Engineer: The target is an archaeal DUF2164 domain-containing protein.

Target sequence: MTKVKRRWDILTDEKRKIMIEEIMTYFKNEMDETIGMIAAEKILDFFLENLGLDIYNSAISESKRWLKTRHDDMEIDFDVMLK

Starting minibinder: SNAFAESFKNADPDVQSYFRKIGSSPKIIAKAREIIERSPDPDARKNLLPFLDGLAEVMAEEGEEEGELSEEEEEDPLKLVRLMRRLYRLAQAQ

Backbone model:
């Protein structure tokens, strides 16, 4: 079974760590609050999931476009065969 | 329908608390929105404006000014925008 690839699902552990650190630095420097890595990771995941609503719709639109192309190709194939 | 508000209501209470601190002033959110709205990058506008609109909506519903802690209201929209754009670019970079 092939999983649908999401943009934030392709983040390497290193990239996730960088993003978590950016959030922790933001809170420390801008909010004068030290948050832990677990909290920062939860914040990151919520951001990505809500950014992912747009990403999800884009993936759905791409899948729809791919399916339409495949359907059109199949129709052409059948037309060529029905001599 | 308000998919952001539903997602926020179902989020971990810690997440709700931290985003309320980020959006603690309607002025910060409004300024951040203005900055992103003027971005020449249409993908950044498309992806980040709905997030800010949803955040503003849930903060208005919750009375986001209840803390009245406005020590950061002077400068922080630009720093918030930088964080959001940095995270967005990192998420897209593959």
């Amino acid at each position: 079974m092939t999983k649908v690839k999401r943009r934030w699902d392709i983040l390497t552990d290193e990239k996730r760590k960088i993003m978590i650190e950016e959030i922790m630095t933001y809170f420390k420097n801008e909010m004068d609050e030290t948050i832990g890595m677990i909290a920062a990771e939860k914040i990151l995941d919520f951001f990505l999931e809500n950014l992912g609503l747009d990403i999800y719709n884009s993936a759905i639109s791409e899948s729809k476009r791919w399916l339409k192309t495949r359907h059109d190709d199949m129709e052409i194939d059948f037309d060529v065969m029905l001599k | 329908s308000n998919a952001f508000a539903e997602s926020f209501k179902n989020a971990d209470p810690d997440v709700q608390s931290y985003f309320r601190k980020i959006g603690s002033s309607p002025k910060i959110i409004a300024k951040a929105r203005e900055i992103i709205e003027r971005s020449p990058d249409p993908d950044a506008r498309k992806n980040l404006l709905p997030f800010l609109d949803g955040l503003a909506e849930v903060m208005a519903e919750e009375g986001e000014e209840e803390g009245e802690l406005s020590e950061e209201e002077e400068e922080d929209p630009l720093k918030l925008v930088r964080l959001m754009r940095r995270l967005y670019r990192l998420a897209q970079a593959q």

Analyst: Every structure and binding outcome discussed here is a computational prediction rather than a measurement.

Engineer: Does S to R at binder position 17 improve binding, or is it a liability?

Analyst: It improves predicted binding, and this design becomes the reference, the best so far, on which the next change is made. The serine in helix 2 has no stable target contact, whereas the long, positively charged arginine forms a salt bridge with target E33.

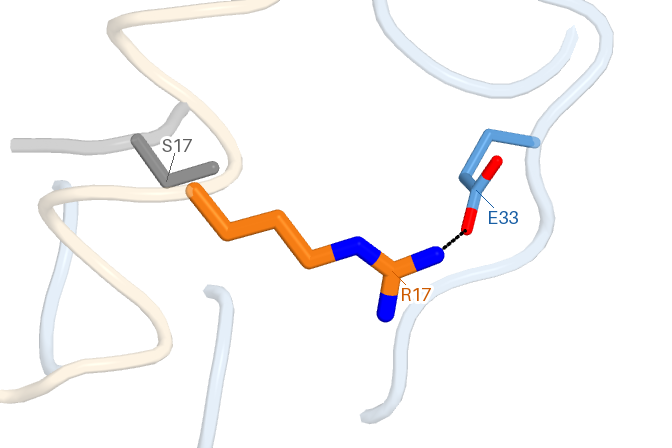
S to R at position 17 beside target E33, with the old side chain gray, the new one orange and target residues blue. Throughout, dashed lines are the polar contacts of just the one model drawn; some don't hold up in repeat predictions, and the text doesn't count them.

Engineer: True or false: F to N at position 8 would boost affinity.

Analyst: False; predicted affinity goes down. The phenylalanine in helix 1 rests against target F46, and the small, polar asparagine gives up that contact. Binder F4 and A11 also lose F46, suggesting that the ring supports its neighbours' packing.

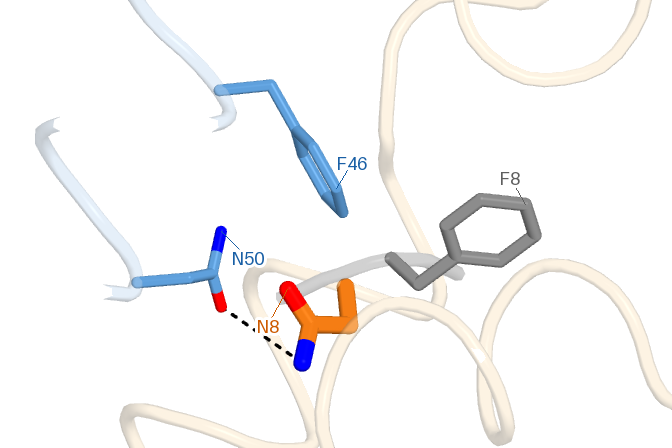
F to N at position 8, with target F46 and N50.

Engineer: Weaker or stronger: the binder with R to G at position 86?

Analyst: Weaker, as modelled. The arginine in helix 5 lies against target E22 and pairs with its negative charge. Glycine does neither, and its flexibility may also loosen the helix.

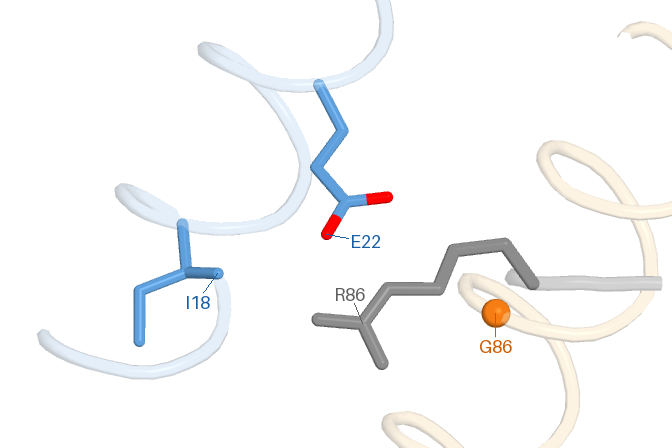
R to G at position 86, with target I18 and E22.

Engineer: Suppose I introduce F to L at position 51. What happens to binding?

Analyst: Predicted binding decreases sharply. From helix 4, the phenylalanine spans target F46, F47 and N50. Leucine keeps F47 and picks up target L51 but loses the other two, so a smaller hydrophobic side chain seems a poor substitute for the broad ring.

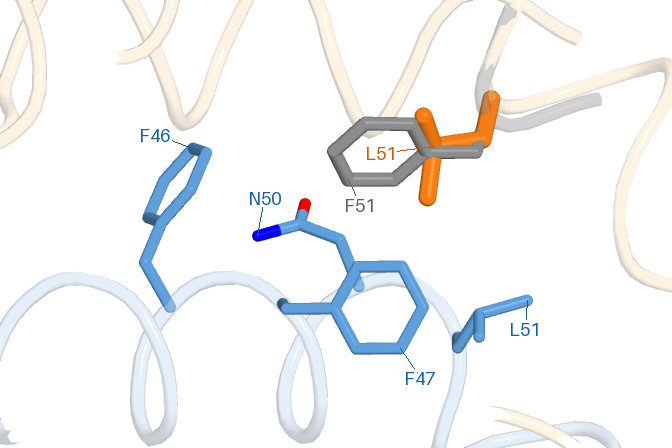
F to L at position 51, with target F46, F47, N50 and L51.

Engineer: Report the expected binding outcome of F to L at position 4.

Analyst: Likely impaired relative to the reference. This helix 1 phenylalanine touches target F46 and N50, while leucine reaches only N50. Losing the contact between aromatic rings is the probable cost.

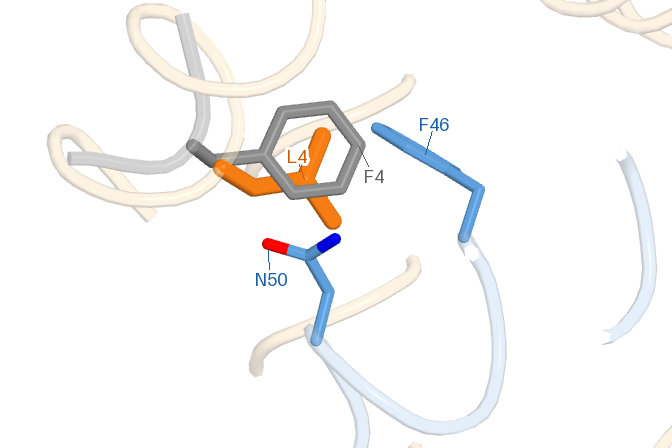
F to L at position 4, with target F46 and N50.

Engineer: Does F to S at position 51 improve binding, or is it a liability?

Analyst: It's predicted to be a severe liability. The binder no longer has a reliable placement on the target, so its new contacts are unknown. A tiny, polar serine presumably cannot replace a ring covering target F46, F47 and N50.

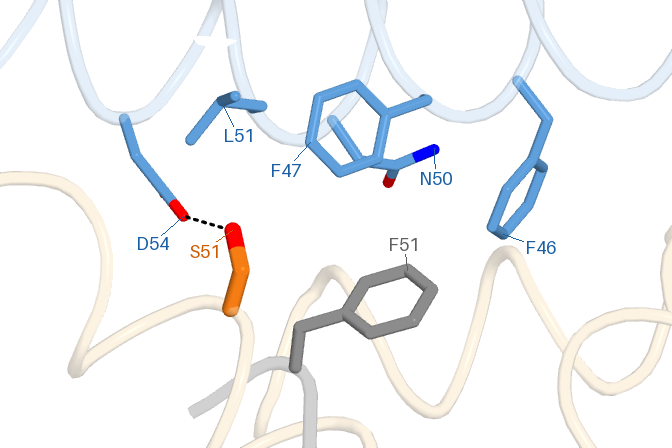
F to S at position 51, with target F46, F47, N50, L51 and D54.

Engineer: True or false: Y to M at position 18 would boost affinity.

Analyst: False; computed affinity goes down. The tyrosine in helix 2 meets target F27, E33, I35 and I43. Methionine retains only F27 and I43, suggesting that its slender chain covers too little of this patch.

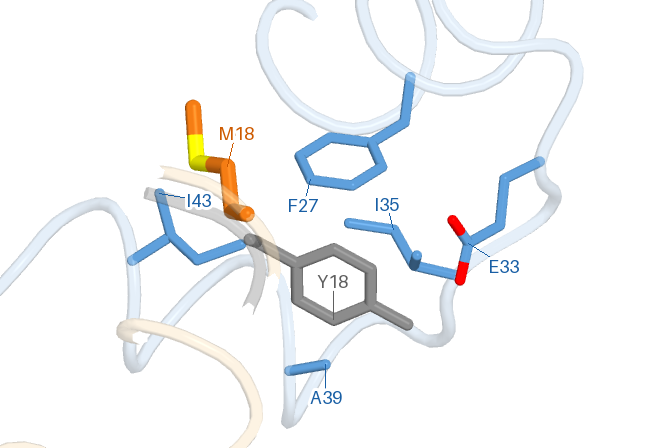
Y to M at position 18, with target F27, E33, I35, A39 and I43.

Engineer: Weaker or stronger: the binder with D to W at position 12?

Analyst: Much weaker, by prediction. This loop aspartate forms a salt bridge with target K42. With tryptophan, no trustworthy bound arrangement emerges; the missing charge, the added bulk or a disturbed loop could each be responsible.

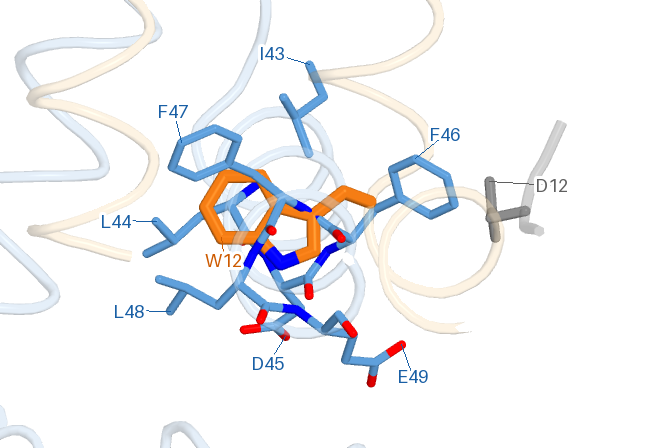
D to W at position 12, overlaid on the reference pose, with target residues I43 through E49.

Engineer: If I introduce F to L at position 8, what happens to binding?

Analyst: Modelled binding drops steeply. The phenylalanine sits against target F46, but with leucine the whole binder's position is uncertain. Both replacements at this site suggest that the ring matters, though the contacts don't explain why leucine costs more than asparagine.

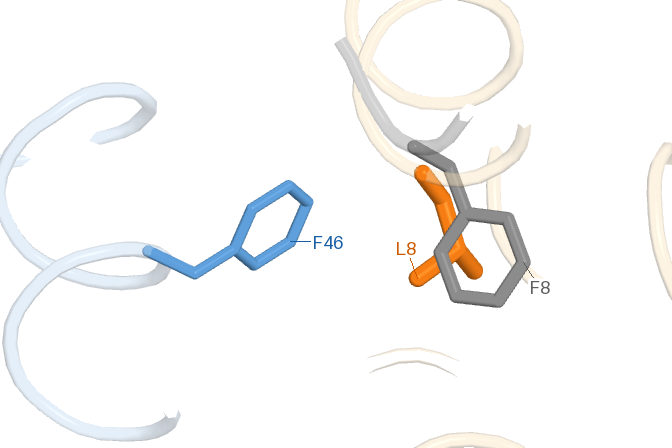
F to L at position 8, with target F46.

Engineer: What is the expected binding outcome of D to Q at position 14?

Analyst: Likely impaired relative to the reference. The aspartate in helix 2 makes another salt bridge with target K42. Neutral glutamine only grazes target A39 and K42, which points to the lost charge pairing.

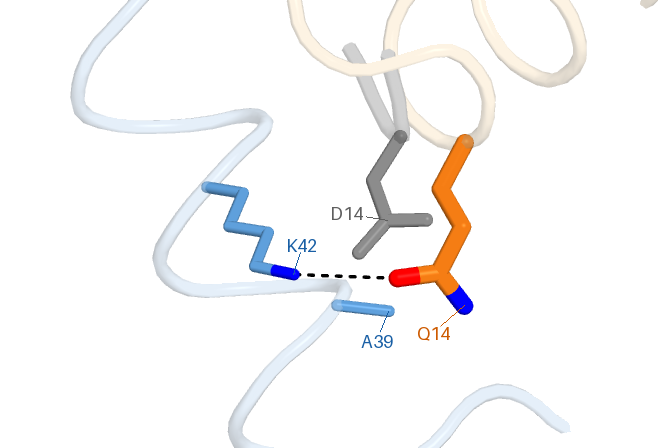
D to Q at position 14, with target A39 and K42.

Engineer: Does R to P at position 86 help binding, or is it a liability?

Analyst: It's a major predicted liability, and no dependable bound structure results. Like glycine, proline cannot form the salt bridge to target E22. It also lacks the backbone hydrogen-bond donor a helix uses, so it may distort helix 5.

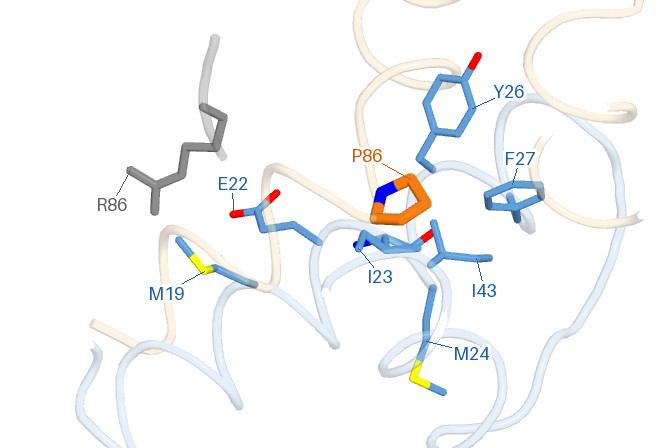
R to P at position 86, overlaid on the reference pose, with target residues including M19, E22, I23 and Y26.

Engineer: True or false: Y to V at position 88 would boost affinity.

Analyst: True, predicted affinity goes up, and V88 joins R17 in the reference. The tyrosine in helix 5 only brushes target F47 and L51, whereas valine nestles against both. A compact, nonpolar side chain apparently fits this hydrophobic spot better.

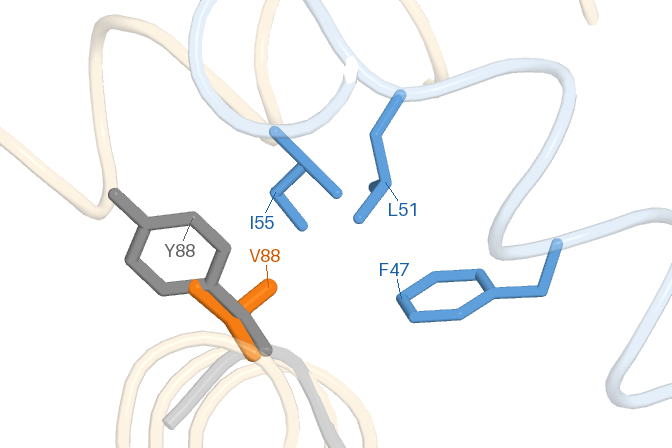
Y to V at position 88, with target F47, L51 and I55.

Engineer: Weaker or stronger: the binder with A to Y at position 91?

Analyst: Far weaker, as computed. The alanine in helix 5 touches target I55. Tyrosine keeps that, adds target I10, L11, L48 and G52, and hydrogen-bonds to the backbone of target W8. Elsewhere, binder V88 trades target L51 for I55, and binder Q94 loses its backbone hydrogen bond to target K15. The ring may disturb the surrounding fit, but the contacts alone don't explain so large a drop.

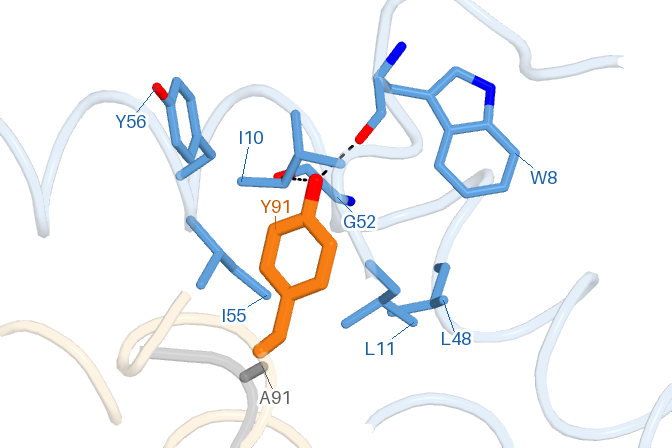
A to Y at position 91, with target residues including W8, I10, L11, L48, G52 and I55.

Engineer: Say I introduce K to R at position 46. What happens to binding?

Analyst: Predicted binding stays about the same, so the reference keeps lysine. Either side chain reaches from helix 4 to form a salt bridge with target D54, probably making them interchangeable here.

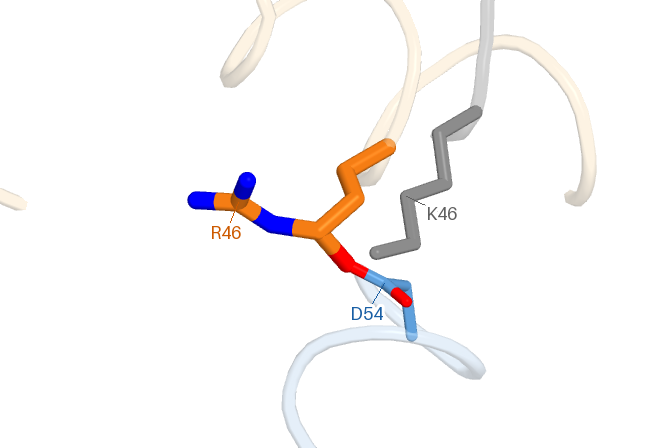
K to R at position 46, with target D54.

Engineer: Report the expected binding outcome of these changes together: F to M at position 4, A to L at position 11, D to N at position 43 and M to F at position 84.

Analyst: Likely improved, and all four enter the reference. In helix 5, F84 reaches target F46, F47 and L51, where methionine meets only F47. Binder loop residue L11 adds target I43 to alanine's contact with F46. Binder M4 preserves the contacts with target F46 and N50, while N43 in helix 4 skims target S58, where aspartate has no lasting contact.

The binder also shifts, and its D14 loses the salt bridge to target K42. Fuller hydrophobic packing plausibly outweighs that loss, but this round cannot credit any single change.

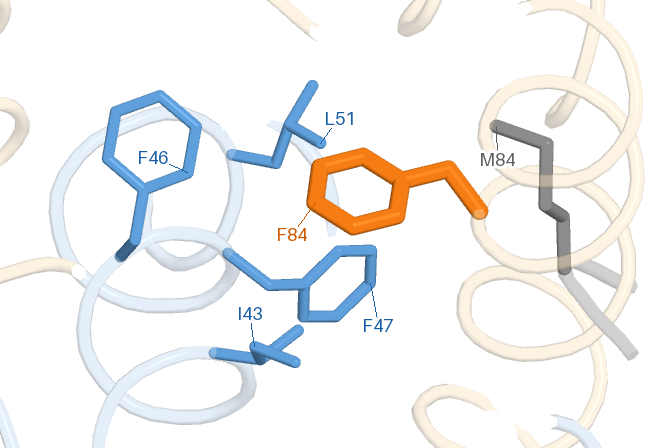
M to F at position 84, with target I43, F46, F47 and L51.

Engineer: Does G to R at position 54 improve binding, or is it a liability?

Analyst: Neither; it's predicted to be roughly neutral, and glycine stays. Neither residue at this helix 4 position makes a stable target contact, which probably explains the indifference.

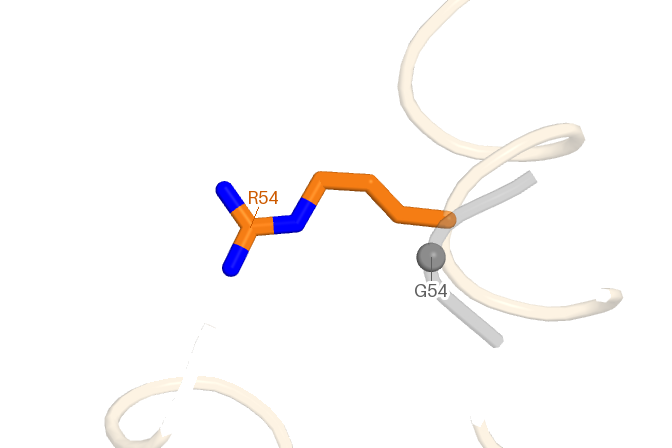
G to R at position 54, with no target residue near enough to draw.

Engineer: Which design is best overall?

Analyst: The one carrying M4, L11, R17, N43, F84 and V88. Its predicted binding is far better than the starting design's, and its interface is modelled with confidence.

Final sequence: SNAMAESFKNLDPDVQRYFRKIGSSPKIIAKAREIIERSPDPNARKNLLPFLDGLAEVMAEEGEEEGELSEEEEEDPLKLVRLFRRLVRLAQAQ

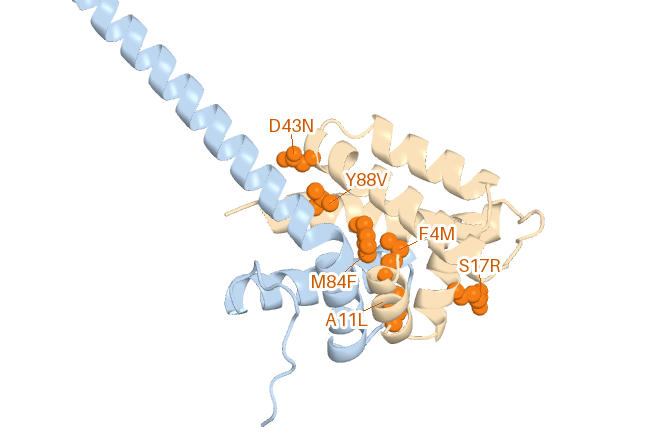
The final complex, with the target pale blue, the binder pale orange and side chains that differ from the start as orange spheres.

Engineer: What does this target want from a binder?

Analyst: The predictions favor close hydrophobic packing around target I43, F46, F47 and L51. On the binder, that means phenylalanine at 8 and 51, compact valine at 88 and small alanine at 91, with tyrosine at 18 covering a neighbouring patch. Binder M4, L11 and F84 also pack against that hydrophobic surface, though they are supported only as a group with N43.

Around this core, the predictions favor complementary charges: binder D12 for target K42 and binder R86 for target E22. Binder D14 and R17 are favored in their own rounds, although their salt bridges are absent from the final model. They argue against replacing the rings at 8 and 51, even with leucine, and against large aromatics at 12 or 91 and glycine or proline at 86.